# Pairing strands with a heptose phosphatase

Exposed β-strands pose a chemical problem: their backbone groups need hydrogen-bond partners, while the side chains between them need neighbours of suitable size and polarity. This site on lipopolysaccharide core heptose(II)-phosphate phosphatase, from Enterobacteriaceae, combines such strands with helices and loops. All structures and binding effects here are computed, and only experiments could confirm them.

Target sequence: MQNYNLYSSNTVRTIQSATWFSAGRSLTVDKKMMDCGSGIYASINTLLKKSQNKNIVIFTHNHCLTYIAKNKRGVKFDPDYLNALVMHAENGKLFLDGEFVPG

Starting minibinder, 71 residues: MPSFKRKPSPRRRSSERRTYVIVINADEAGTRAIRELALAILVYLDHASNGRSVDPRELRRLVERVLRRAR

Mutations are always in the binder. Each design is built from and compared with the template, the best design so far.

## Phe4→Asn and Leu42→Val

Can two hydrophobic contacts shrink? Phe4 lies against the target's Glu99 and Phe100, and Leu42 against its Tyr4.

The model finds this design less likely to bind and cannot place it reliably. Losing the aromatic ring may cost burial, though either mutation could be responsible.

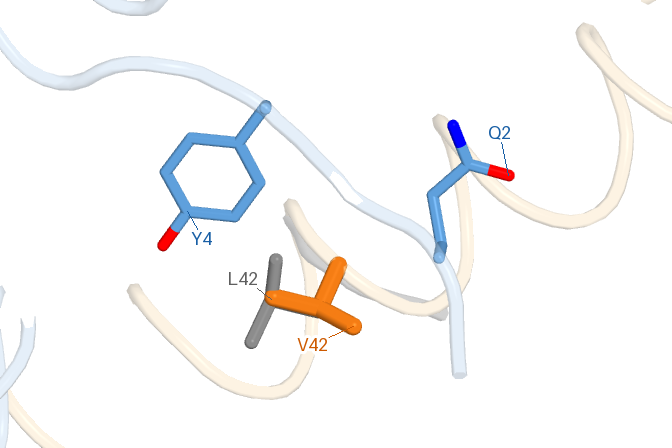
Leu42→Val near the target's Gln2 and Tyr4, with the old side chain gray, the new one orange and target residues blue. Here and below, any dashes link polar atoms that lie close in one sampled model; the text follows the consensus of the predictions, so the two can differ.

## Lys5→Tyr, Val21→Gly and Ala26→Glu

What follows from changing both strands and a loop? Lys5 touches the target's Glu99, Val21 sits among its Ile44, Leu48, Ile56 and Met87, and Ala26 meets its Thr14 and Phe59.

Binding is less likely, by the model, and the pose is uncertain. Glycine plausibly empties a hydrophobic pocket and loosens the second strand, but its effect is not isolated.

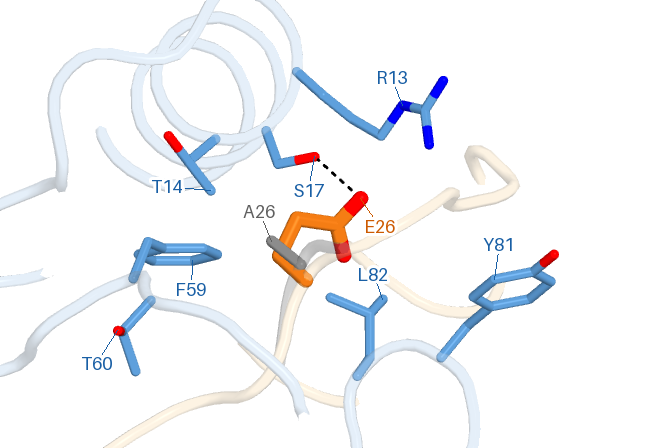
Ala26→Glu near the target's Arg13, Thr14 and Phe59.

## Ile24→Glu and Val63→Ala

How do a new charge and a shorter helix side chain fare? Ile24 contacts the target's Val57, Phe59 and Leu82, while Val63 touches its Phe100.

This design is far less likely to bind, by the model, with no dependable pose. Burying a carboxylate among nonpolar groups is a probable cost, and alanine may give up further contact.

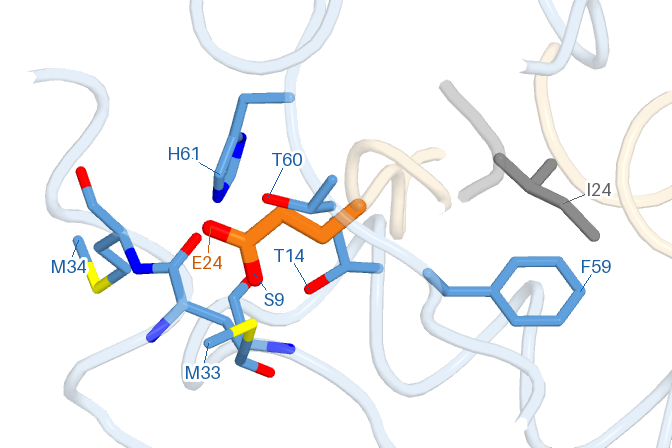
Ile24→Glu, with the variant laid onto the earlier design's pose, near the target's Thr14, Phe59 and Thr60.

## Arg12→Thr, Val21→Thr and Arg35→Trp

Can threonine stand in for valine in the pocket beside the target's Ile44 and Met87? Of the accompanying positions, Arg12 has no lasting target contact and Arg35 only grazes the target's Trp20 and Ala23.

The model rates binding less likely and settles on no clear arrangement. Threonine has valine's shape but adds a hydroxyl, so, as with glycine, lost hydrophobic contact may contribute.

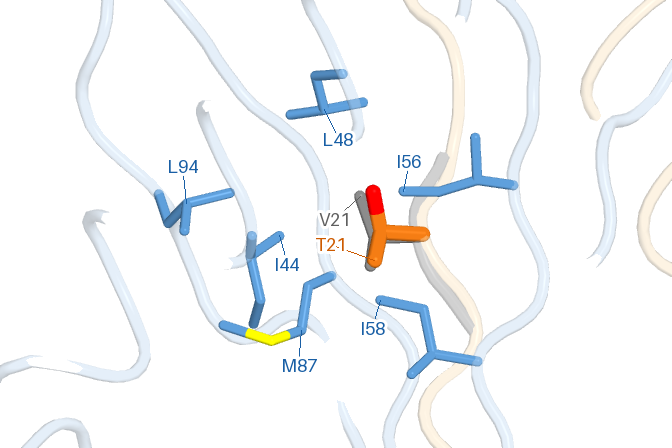
Val21→Thr near the target's Ile44, Leu48, Ile56 and Met87.

## Asn25→Ile and Asp27→Ile

What if two polar residues turn hydrophobic? Asn25 hydrogen-bonds to the target's backbone at Asn62, Pro79 and Asp80. Asp27 forms a salt bridge with its Arg13 and a hydrogen bond with its His61.

By the model, the design is less likely to bind, and its placement is doubtful. Isoleucine side chains cannot hydrogen-bond, which probably leaves target groups unsatisfied.

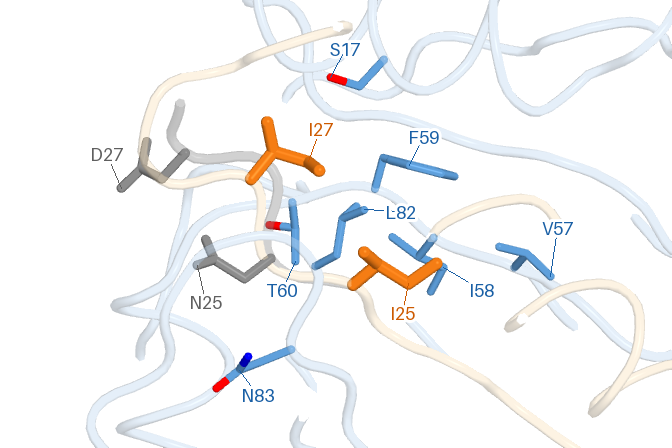
Asn25→Ile and Asp27→Ile near the target's Phe59, Thr60, Leu82 and Asn83.

## Lys5→Arg, Arg18→Tyr and Ile24→Arg

What does rearranging positive charge do? Lys5 borders the target's Glu99, Arg18 its His88, and Ile24 the nonpolar patch around its Phe59.

Modelled binding becomes less likely, again without a trustworthy pose. Both charged replacements for Ile24 have now fared poorly, suggesting a hydrophobic preference, although losing Arg18 may also matter.

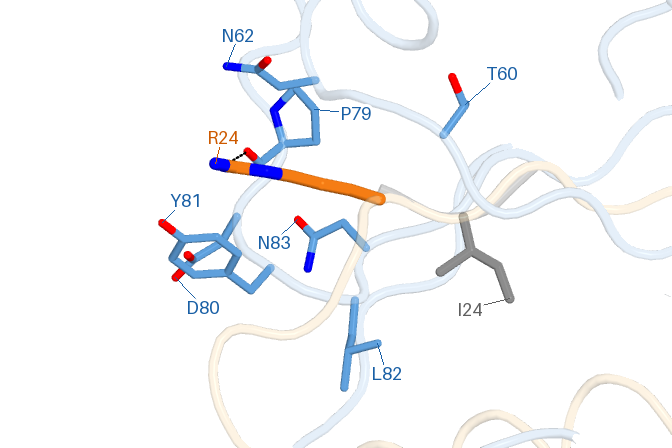
Ile24→Arg near the target's Thr60, Asn62 and Leu82.

## Arg6→Pro and Lys7→Thr

Does the end of the first strand need its basic residues? Arg6 brushes the target's Asp97, and Lys7 lies against its Arg73.

This design is more likely to bind, by the model, and becomes the template. Thr7 pairs its backbone with the target's Asp97, while Pro6 makes only glancing contact. Longer strand pairing and less repulsion from Arg73 could both help. Farther off, the binder's Leu45 and Ser49 reach the target's Gln2.

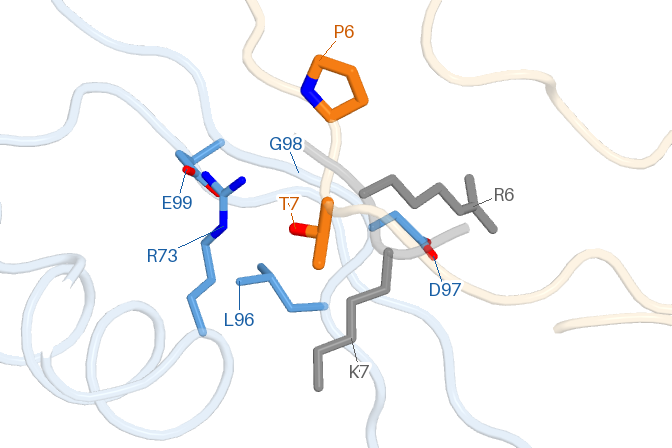
Lys7→Thr and Arg6→Pro, with the old binder laid onto the new pose, near the target's Arg73, Asp97 and Gly98.

## Ser3→Val, Lys5→Arg and Asp27→Asn

What about two strand changes and a neutralized loop residue? Ser3 and Lys5 pair through their backbones with the target's Val101 and Glu99. Asp27 hydrogen-bonds to its His61 and Asn62.

The model judges this design far more likely to bind, so all three mutations enter the template. Val3 keeps the pairing, and valine generally favors strands. Arg5 adds a salt bridge to the target's Glu99, despite sitting near its Arg73. Asn27 trades the old hydrogen bonds for contact with the target's Arg13. A steadier first strand is a plausible cause, but no single mutation can take the credit.

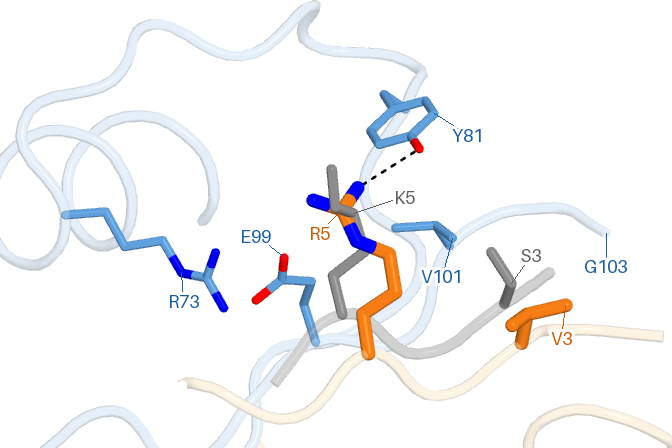
Lys5→Arg and Ser3→Val near the target's Arg73, Glu99 and Val101.

## Ile22→Met, Leu45→Ala and Asp46→Gly

Can the second strand take a flexible side chain while the first helix is trimmed? Ile22 touches the target's Val86, and Leu45 and Asp46 both meet its Gln2.

The design is less likely to bind, by the model. Met22 keeps the strand pairing and adds the target's Val57, but positions 45 and 46 lose Gln2. That loss, or glycine weakening the helix, may explain the result.

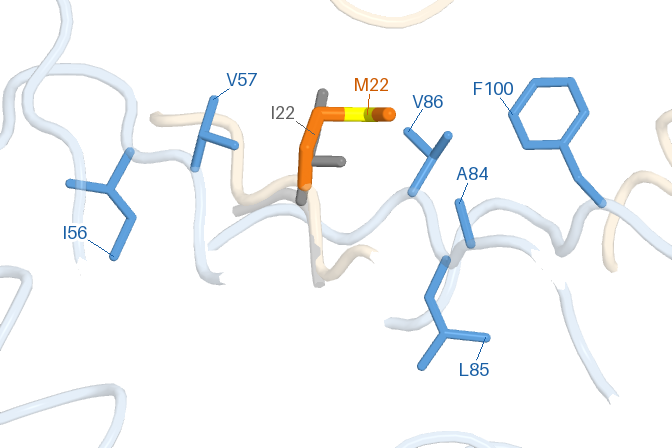
Ile22→Met near the target's Ile56, Val57 and Val86.

## Pro6→His and Arg18→Leu

What happens when a proline and an arginine go? Pro6 skims the target's Asp97 and Gly98. Arg18 rests against its His88 and, in this template, forms a salt bridge with its Asp97.

Binding is far less likely, by the model. His6 stays peripheral, while Leu18 touches the target's His88 and Glu90 without the salt bridge. An uncharged residue may suit these acidic surroundings poorly, and proline's rigidity is also gone.

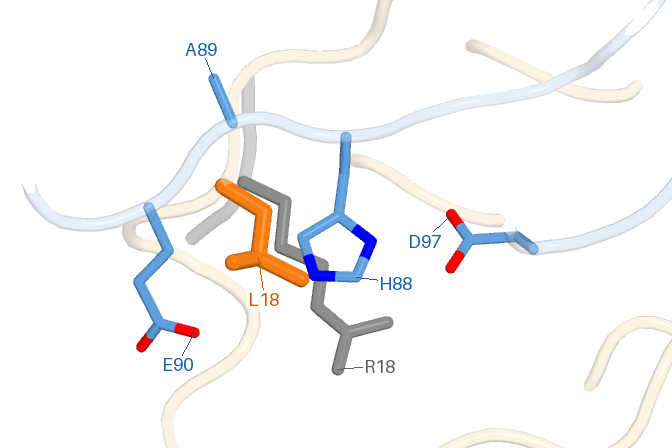
Arg18→Leu near the target's His88, Glu90 and Asp97.

## Leu37→Ser and Ser49→Gln

How does a more polar first helix fare? Leu37 contacts the target's Asn83 and Phe100, and Ser49 hydrogen-bonds to its Asn55.

The model makes this design less likely to bind. Gln49 preserves the hydrogen bond, but Ser37 touches only the target's Leu82. Uncovering Phe100, which the binder's Leu59 also leaves, seems the likelier cost.

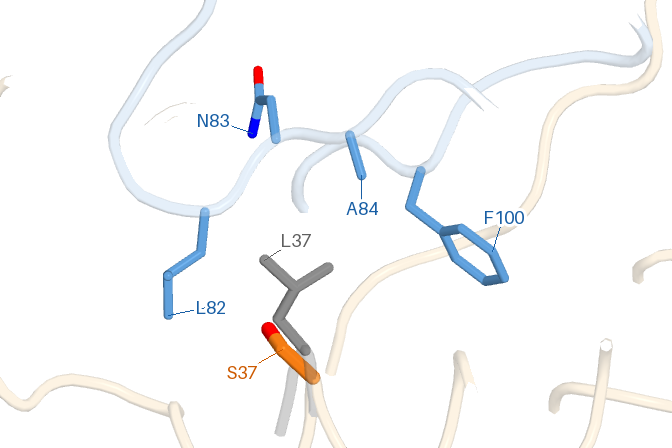
Leu37→Ser near the target's Leu82, Asn83 and Phe100.

## Arg18→Lys and Val23→Pro

Can lysine replace arginine while proline enters the second strand? Arg18 engages the target's His88 and Asp97. Val23 touches its Leu65 and pairs with its Leu85.

By the model, this design is about as likely to bind, and the template stands. Lys18 loses the salt bridge, hinting that positive charge matters more than that particular bond. Proline often disrupts strands, yet Pro23 keeps a backbone bond to the target's Leu85 and contacts its Leu65 and Met87.

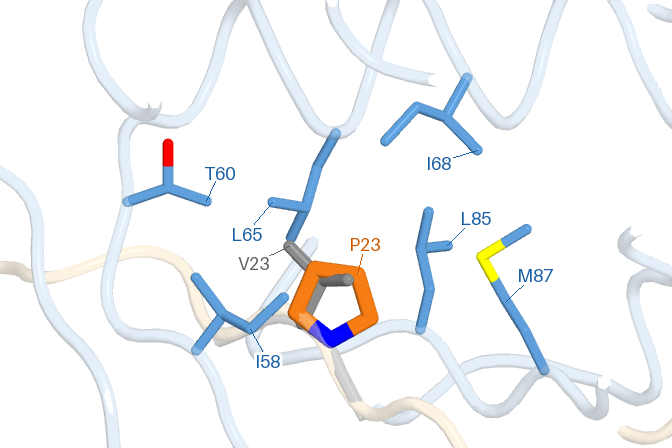
Val23→Pro near the target's Leu65, Leu85 and Met87.

## Phe4→Leu, Arg18→Gln and Ala38→Leu

What if two leucines and a glutamine arrive together? Phe4 spans the target's Val86, Gly98, Glu99 and Phe100. Arg18 meets its His88 and Asp97, and Ala38 faces its Phe21.

This design is far less likely to bind, by the model. Leu4 no longer reaches the target's Val86 or Gly98, Gln18 lacks a charge, and Leu38 gains no new partner. Each could contribute, and the result fits the earlier losses on replacing Phe4 or neutralizing Arg18.

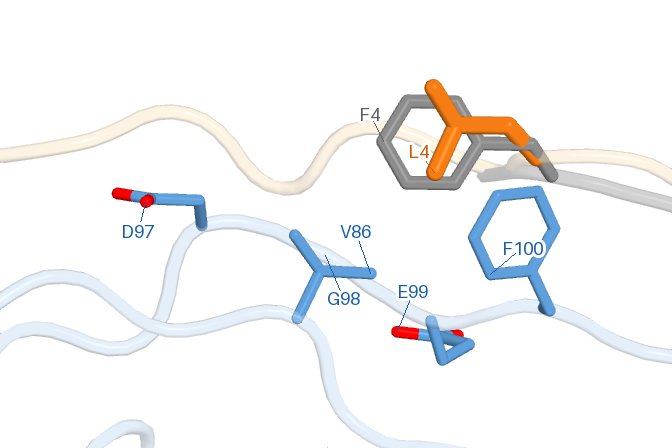
Phe4→Leu near the target's Val86, Glu99 and Phe100.

## Thr7→Asn and Ile24→Tyr

Is there room for a ring in the second strand? Ile24 nestles against the target's Phe21, Val57 and Phe59, while Thr7 hydrogen-bonds to its Asp97 and Gly98.

The model finds binding far less likely. Asn7 keeps the pairing with Asp97, but Tyr24 retains only Phe59 of its three nonpolar neighbours. Together with the glutamate and arginine designs, this suggests a pocket suited to a compact aliphatic side chain.

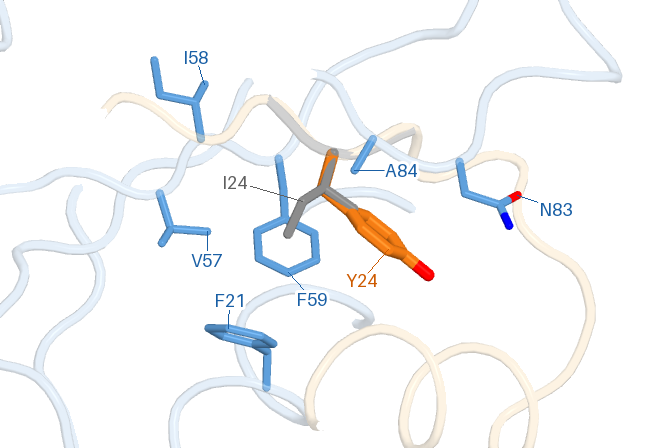
Ile24→Tyr near the target's Phe21, Val57 and Phe59.

## Thr31→Pro and Leu42→Asp

What do proline and an acid bring to the first helix? Thr31 now has no persistent target contact, and Leu42 leans on the target's Tyr4.

The design is more likely to bind, by the model, and becomes the template. Pro31 meets the target's Trp20. Asp42 forms a salt bridge with its Arg25 and a hydrogen bond to its Gln2 backbone, while the binder's Leu45 takes over Tyr4. Valine could offer neither polar bond, though the gain may equally come from proline.

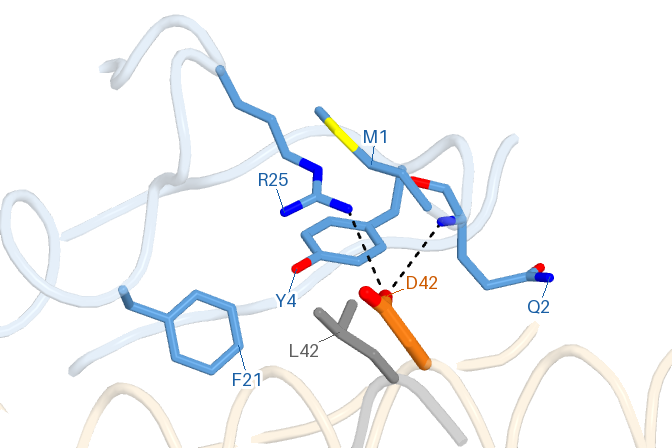
Leu42→Asp near the target's Gln2, Tyr4 and Arg25.

## Ala26→Gln and Ala38→Val

Can two alanines grow? Ala26 touches the target's Thr14 and bonds through its backbone to the target's Arg13 and Thr60. Ala38 faces the target's Phe21.

Binding is less likely, by the model. Gln26 loses the hydrogen bond to Arg13, and Val38 finds nothing beyond Phe21. Every enlargement at either position has come in a poorer design, so space may be tight, though none was tested alone.

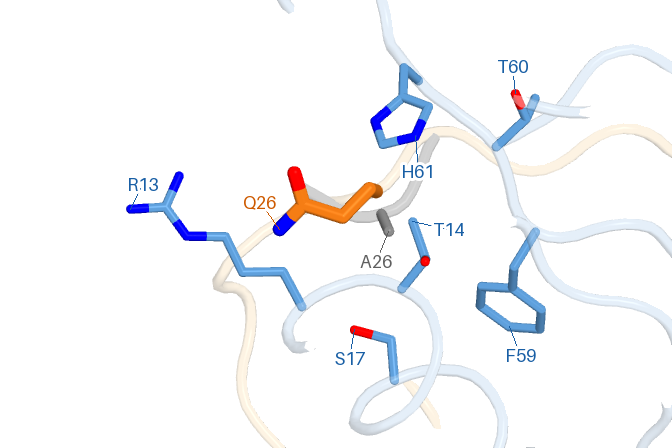
Ala26→Gln near the target's Arg13, Thr14 and Thr60.

## The resulting design

The best design carries Ser3→Val, Lys5→Arg, Arg6→Pro, Lys7→Thr, Asp27→Asn, Thr31→Pro and Leu42→Asp. By the model, it is far more likely to bind than the start, and its interface is confidently predicted.

Final sequence: MPVFRPTPSPRRRSSERRTYVIVINANEAGPRAIRELALAIDVYLDHASNGRSVDPRELRRLVERVLRRAR

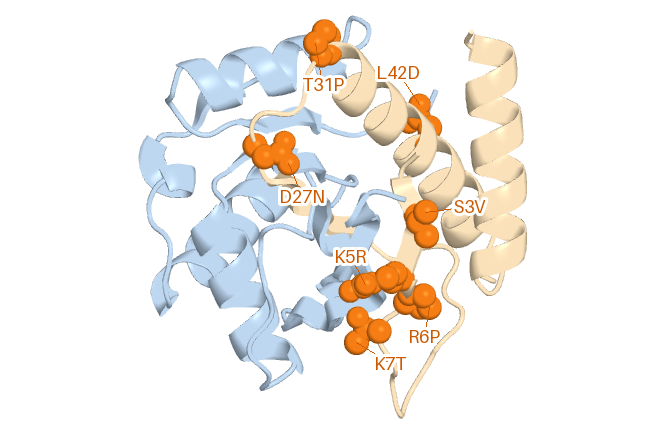
The whole final complex, with the target pale blue, the binder pale orange and side chains that differ from the start as orange spheres.

## What this target wants

The predictions favor two paired strands. Binder residues 3 to 7 follow the target's Asp97 to Val101, with aromatic Phe4 covering its Val86 and Phe100. Binder residues 19 to 26 run between the target's Ile56–Thr60 and Asn83–Ala89 segments. There, Val21 and Ile24 supply branched hydrophobic side chains, Asn25 supplies hydrogen bonding, and a basic residue is preferred just before the strand, at 18.

On the binder's first helix, the predictions favor hydrophobic Leu37 beside the target's Phe100, Leu45 beside its Tyr4, and the combination of Pro31 at its Trp20 with acidic Asp42 at its Arg25.

They disfavor charge or an aromatic ring at binder position 24, glycine or a polar group at 21, loss of the ring at 4, a neutral residue at 18, and extra bulk at 26 or 38. Because the mutations came in groups, each single-position preference remains an inference.